A binder to this site on small ribosomal subunit protein bS6, from an unclassified Candidatus Omnitrophota bacterium, has to cover exposed hydrophobic side chains on a β-sheet while accommodating the charges and backbone groups around them. The structures and outcomes described here were all computed by a prediction model, and none was measured at the bench.

Target sequence: MKTENYEAMFIIKPDLEAGEKKKAIDLISDAITKDGGSIKDSAEWGKHRLAYKIKRFNDGLYILTHFNMPKDKVDKIKKIYNLNENILKTLIIIDENVTPSPQKTI

Starting binder, a 68-residue helical miniprotein: QVTIEELMRLIQKIKNPKLRKPYSIKGMQAYIIKDPKEKQEKKEELKKVLLEVLEKEKKEEEKKKKNQ

Predicted starting complex, target first:
């Protein structure tokens, strides 16, 4: 099983209540871990403008996630995210040349 | 032609997270542009800026090493 490091940017609906927001964020991580991946880090980057409206929104909540996953499972998680109405956009790329955040020095 | 993958890989090379974050957001904003001409112009503009940012960051690291 060949795994690869990925960087994914997610845009989710900006007006979700806390419970629905948590569910969307949990789905992002669960889709990865359920198919043999692991989360390296995930951070909410806050609300930012969209260049074009998506589902009538001018803004989205941006989330950046770094993860490792079997390469043959990435298309599966893309489909899962694409079907979720609260995830407006997903960009997944290989993380080939990352100088990761400083290793756990503290 | 500048691709989104190329832009995001350049952004990944930025070591300062305070700089990397806003450029990652700009990369995603460019990714979602629908108009092909506007999208290509934004991607080319962003690449030019990213190369300058990476060069500046490299020079700043060299100065810090010399001052130690």
């Amino acid at each position: 099983m060949k795994t690869e490091n990925y960087e994914a940017m997610f845009i989710i609906k900006p007006d979700l209540e806390a419970g629905e927001k948590k569910k969307a964020i949990d789905l992002i991580s669960d889709a990865i871990t359920k198919d043999g991946g692991s989360i390296k880090d995930s951070a909410e980057w806050g609300k930012h403008r969209l260049a074009y409206k998506i589902k009538r929104f001018n803004d989205g909540l941006y989330i950046l996630t770094h993860f490792n996953m079997p390469k043959d499972k990435v298309d599966k998680i893309k489909k899962i995210y694409n079907l979720n109405e609260n995830i407006l956009k997903t960009l997944i790329i290989i993380d080939e040349n990352v100088t990761p955040s400083p290793q756990k020095t503290i | 032609q500048v691709t989104i993958e190329e832009l995001m890989r350049l952004i990944q090379k930025i070591k300062n997270p305070k700089l990397r974050k806003p450029y990652s957001i700009k990369g995603m904003q460019a990714y979602i542009i629908k108009d092909p001409k506007e999208k290509q112009e934004k991607k080319e503009e962003l690449k030019k800026v990213l190369l300058e940012v990476l060069e500046k960051e490299k020079k700043e690291e060299e100065k810090k090493k010399k001052n130690q």

Each design was made from the incumbent, the best so far, and compared with it. Edits always refer to the binder.

## Design 1: Y31W/K34W

Y31, on helix 2, lay against target K89 and L91, and K34, in the following loop, against target Y52. After Y31W/K34W, the binder showed a large predicted loss in affinity. No reliable pose emerged. The indoles may have been too bulky, though neither was tested alone.

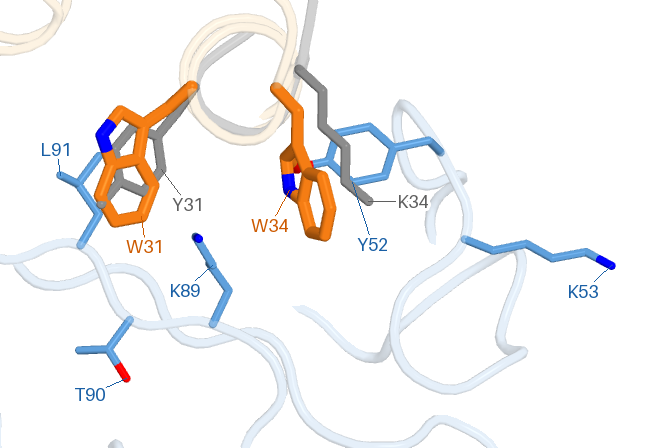
Y31W/K34W near target Y52, K89 and L91, with old side chains gray, new ones orange and target residues blue. Dashes in these pictures mark polar contacts in a single prediction; a bond that most other predictions lack is treated as absent in the text.

## Design 2: I25T/D35A

I25, on helix 2, nestled against target W45, H48 and Y62, while loop residue D35 only grazed target Y52. The I25T/D35A substitution sharply reduced predicted affinity. The model could not place the binder with confidence. I25 had more contact to lose, but D35A may have contributed.

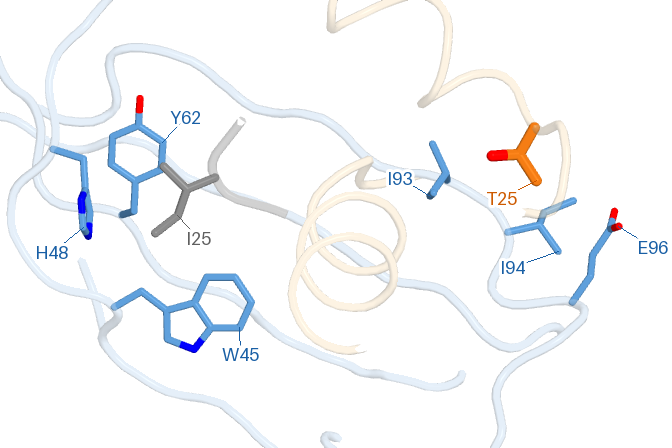
I25T overlaid on the earlier pose, beside target W45, H48 and Y62.

## Design 3: I25S

This edit changed the same isoleucine alone, at the target's W45, H48 and Y62. Versus the incumbent, I25S was probably much the weaker binder in the model. Again the pose was uncertain. A small polar side chain presumably left those aromatic rings uncovered.

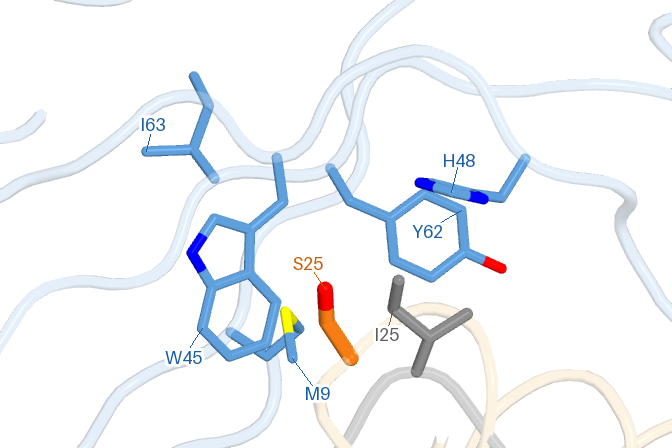
I25S superimposed on the earlier pose, with target W45, H48 and Y62.

## Design 4: K21M/Q29N

On helix 2, K21 rested on target W45, and Q29 hydrogen-bonded to the backbone of target R49. All told, K21M/Q29N was predicted to bind more strongly, and it became the incumbent.

M21 stayed on W45. N29 kept the R49 bond, added bonds to the target's A51 backbone and Y62, and packed against L50 and A51. Binder I32 also reached target I54. The shorter amide may fit this edge better, and methionine offers the indole an uncharged partner, but the credit cannot be divided.

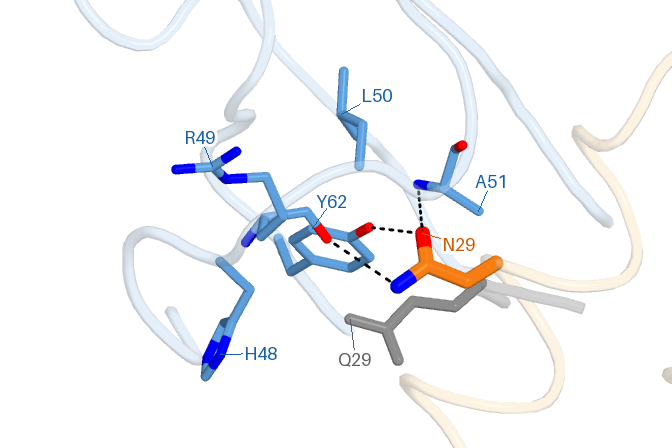
Q29N beside target R49, L50, A51 and Y62.

## Design 5: Y31D

Y31 still covered target K89 and L91. The predicted affinity conferred by Y31D trailed the incumbent's by far. No trustworthy pose remained. Aspartate might have paired with the lysine, but losing the ring and putting a charge beside leucine apparently mattered more.

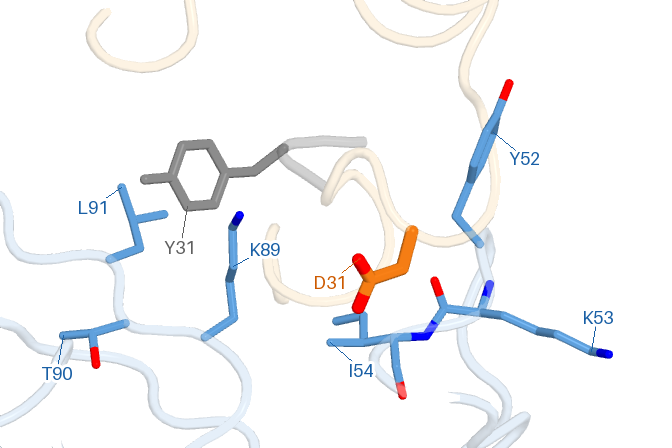
Y31D laid onto the earlier pose, near target K89 and L91.

## Design 6: M28Y/E38W

M28, on helix 2, sat centrally among target M9, I11, Y62, K89, T90 and L91. E38, on helix 3, touched and hydrogen-bonded to target Y52. After M28Y/E38W, computed affinity fell steeply.

Y28 hydrogen-bonded to target E7 and packed on E7, M9, L91 and I93, leaving I11 and Y62. W38 found no stable partner, and binder I4 and M8 lost target L91. The rigid ring may have displaced the binder, although losing the Y52 bond could also have hurt.

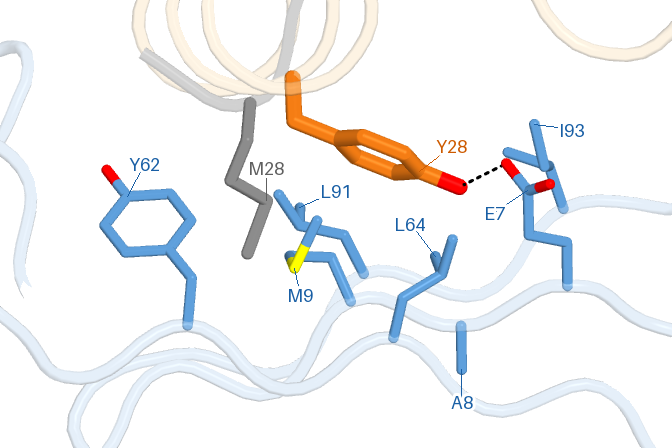
M28Y among target E7, M9, Y62, L91 and I93.

## Design 7: Y31A/I32L

Y31 lay on target K89 and L91, and its neighbor I32 on target L50, A51, I54 and K89. The Y31A/I32L substitution reduced predicted affinity. A31 merely brushed K89, and L32 kept every partner but A51. The missing ring seems the likelier cause, though the edits were not separated.

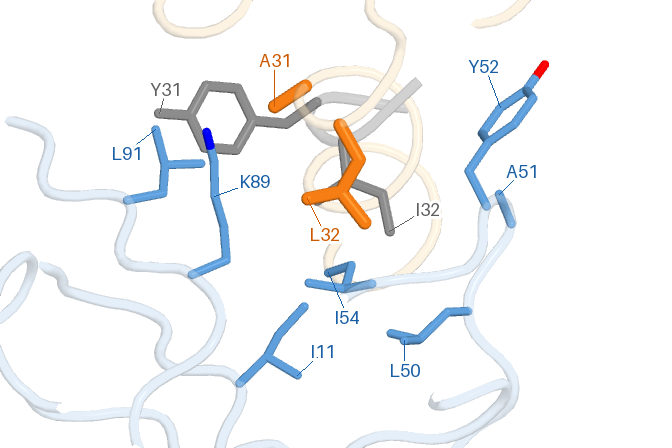
Y31A/I32L facing target L50, A51, I54, K89 and L91.

## Design 8: R20N/K34R

R20, on helix 2, had no persistent target contact, and K34 leaned on target Y52. Versus the incumbent, R20N/K34R was expected to be a far weaker binder. It yielded no convincing pose, which the contacts do not explain.

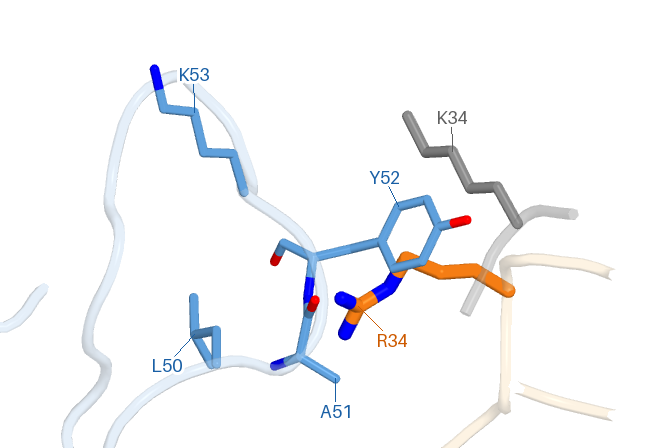
K34R overlaid on the earlier pose, next to target Y52.

## Design 9: M28Q/Y31Q

M28 occupied the patch around target M9, I11 and Y62, and shared target K89 and L91 with Y31. All told, M28Q/Y31Q was modelled as binding much more weakly. Its placement was unreliable. Two amides probably made poor cover for so hydrophobic a surface.

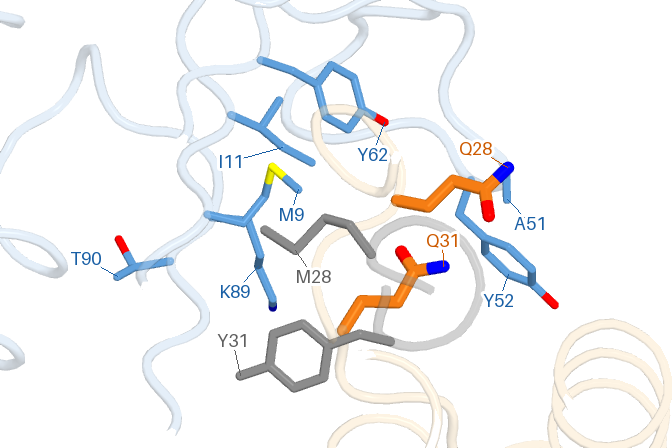
M28Q/Y31Q superimposed on the earlier pose, near target M9, I11, Y62 and K89.

## Design 10: M8F

M8, on helix 1, contacted target L91 and I93. The computed affinity conferred by M8F roughly equalled the incumbent's, and methionine was retained. F8 touched the same two residues, suggesting room for a ring but no reward for one.

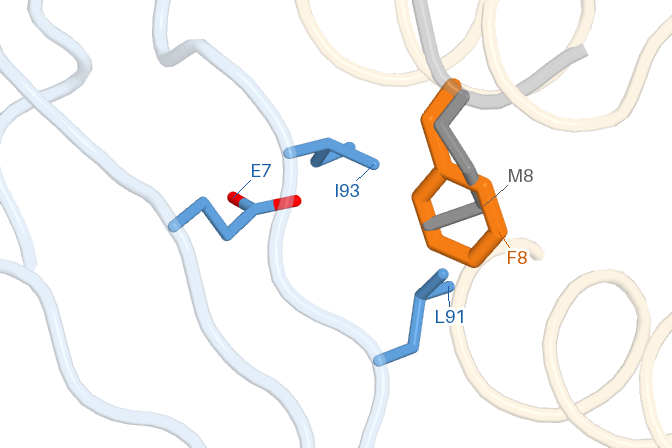
M8F against target L91 and I93.

## Design 11: I25V/M28I

I25 met target W45, H48 and Y62, beside M28 in the central patch. After I25V/M28I, the binder showed a large drop in predicted affinity. V25 kept all three partners, while I28 held M9, I11, Y62 and L91 but lost K89 and T90. Hydrophobicity alone was evidently insufficient, and either shorter side chain may have lacked the reach to pack well.

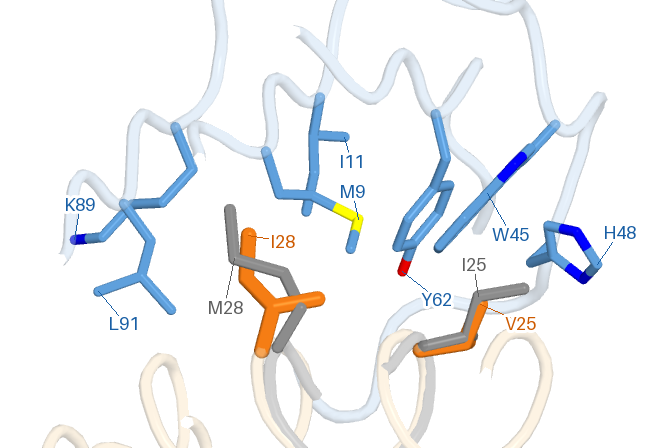
I25V/M28I among target M9, I11, W45, H48, Y62 and L91.

## Design 12: S24R

S24, on helix 2, touched only target W45. The S24R substitution enhanced predicted affinity and joined K21M/Q29N in the new incumbent.

R24 formed a salt bridge with target E7 and packed along E7, M9 and L64. Binder M21 gained target M9, and I32 gained Y52, while I25 lost W45, M28 lost T90 and N29 lost its R49 bond. Arginine likely suited the spot because its stem could cover hydrophobic residues while its tip reached the carboxylate.

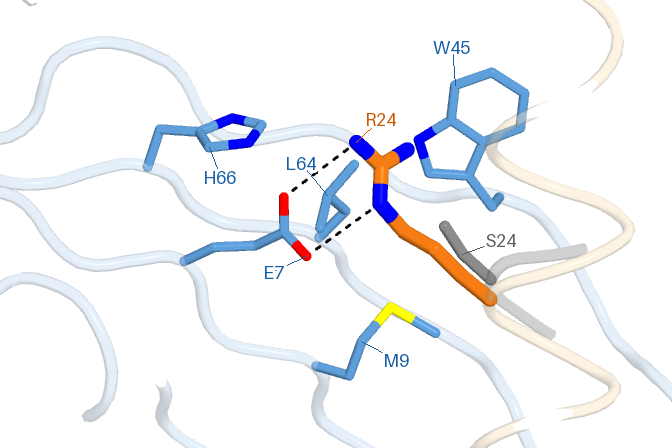
S24R with target E7, M9, W45 and L64.

## Design 13: N29K/I33F

N29 now touched target A51 and hydrogen-bonded to its backbone, and loop residue I33 lay on target Y52. Versus the incumbent, N29K/I33F was probably the weaker binder by a wide computed margin. No dependable pose was found. Lysine may have been unable to replace the amide's bond, or phenylalanine may have crowded Y52.

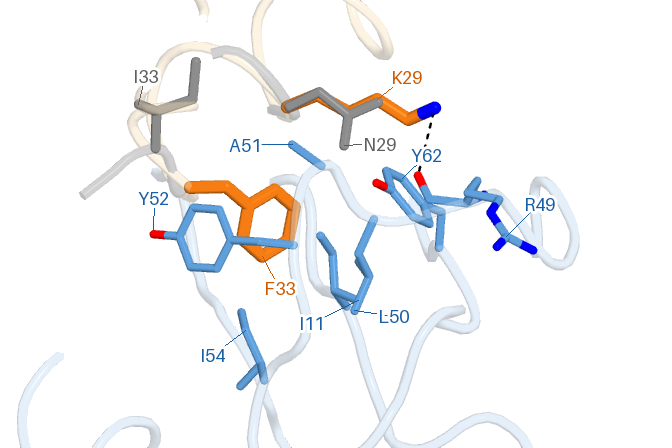
N29K/I33F near target A51 and Y52.

## Design 14: R9K

R9, on helix 1, packed against target E96 and formed a salt bridge with it. All told, R9K was predicted to bind about as well, and arginine stayed. K9 preserved both interactions, so either long cation seemed adequate.

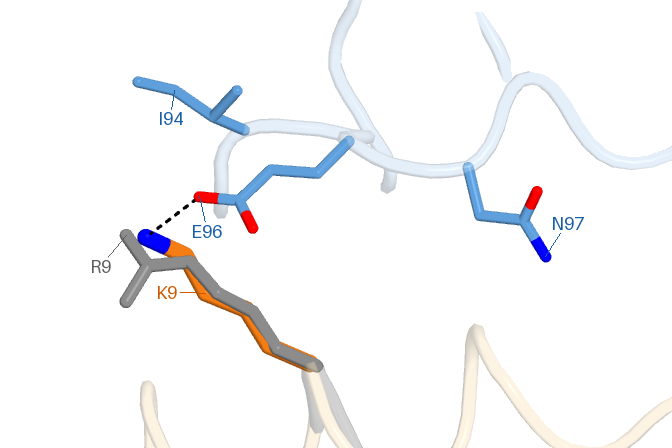
R9K beside target E96.

## Design 15: Q12K/E45R

Q12, on helix 1, hydrogen-bonded to the backbone of target I94, while E45, on helix 3, had no lasting target contact. The expected affinity conferred by Q12K/E45R fell far short of the incumbent's.

K12 traded that bond for salt bridges with target E7 and D95, and R45 stayed off the target. The binder's R9 lost its bridge to E96, and I32 lost Y52. The new ion pairs may not have repaid these losses, though E45R could have acted indirectly.

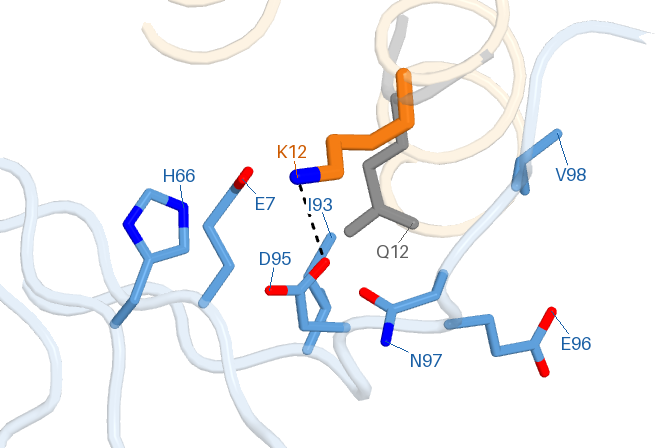
Q12K near target E7, D95 and E96.

## Design 16: Q12D/K13N

Q12 held the target's I94 backbone, and K13 just skimmed target N97. After Q12D/K13N, modelled affinity dropped heavily.

D12 sat close to the like charges of target E7 and D95, and N13 made no steady contact. Binder N29 regained its bonds to target R49 and Y62, but M8, R9 and R24 lost packing on L91, E96 and E7, respectively. Repulsion plausibly compounded the loss of the backbone bond, with K13N's share unknown.

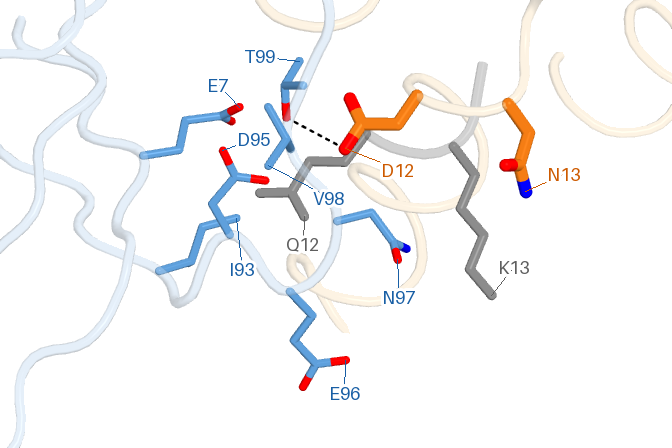
Q12D/K13N near target E7, D95 and N97.

## Design 17: I25T

I25 now rested on target H48 and Y62. The I25T substitution lowered predicted affinity, though less drastically than in design 2, which had a different parent and also carried D35A.

T25 hydrogen-bonded to target W45 and kept H48 but lost Y62. Among other shifts, binder R24 gained packing on W45 and lost it on E7. The new bond apparently did not make up for isoleucine's nonpolar bulk.

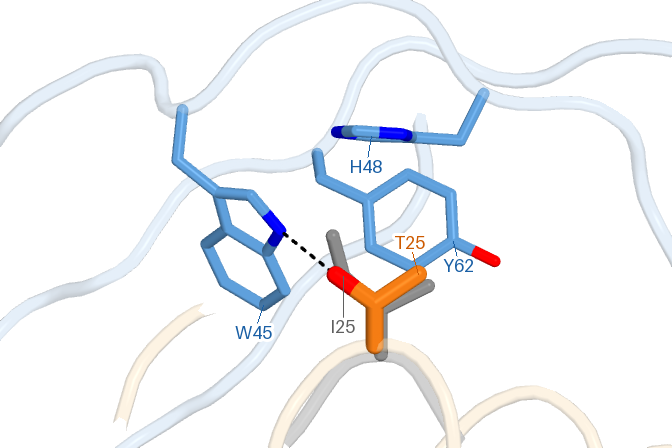
I25T with target W45, H48 and Y62.

## What the target wants

The best overall was design 12, K21M/S24R/Q29N, predicted to bind far more strongly than the start through a confidently modelled interface.

Final sequence: QVTIEELMRLIQKIKNPKLRMPYRIKGMNAYIIKDPKEKQEKKEELKKVLLEVLEKEKKEEEKKKKNQ

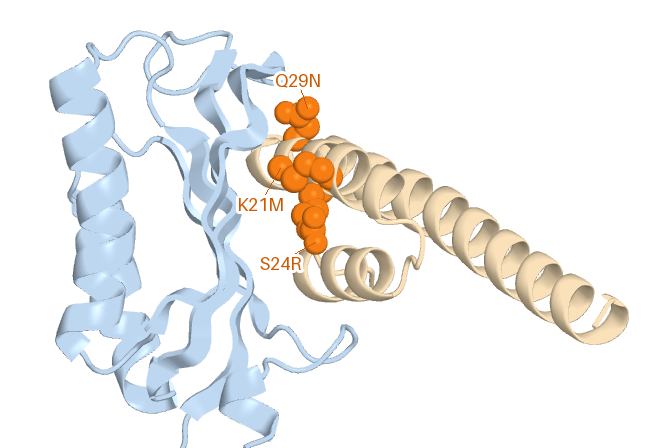
The final complex, with the target pale blue, the binder pale orange and side chains changed from the start as orange spheres.

The predictions favor a hydrophobic face on helix 2: methionine at 21 over target W45, isoleucine at 25 against H48 and Y62, flexible methionine at 28 among M9, I11 and L91, and tyrosine at 31 over K89 and L91. Binder I32 and I33 extend this face to the loop around target Y52. On helix 1, I4 and either methionine or phenylalanine at 8 cover target L91 and I93.

Around that core, they favor arginine at 24 for target E7, arginine or lysine at 9 for E96, amides at 12 and 29 for the I94 and A51 backbones, and glutamate at 38 for Y52. They disfavor smaller or polar residues at 25 and aspartate at 31. On the weaker evidence of paired edits, they also disfavor replacing M28, otherwise altering Y31, or putting either charge at 12. An added hydrogen bond or salt bridge did not guarantee a predicted gain when existing contacts were given up.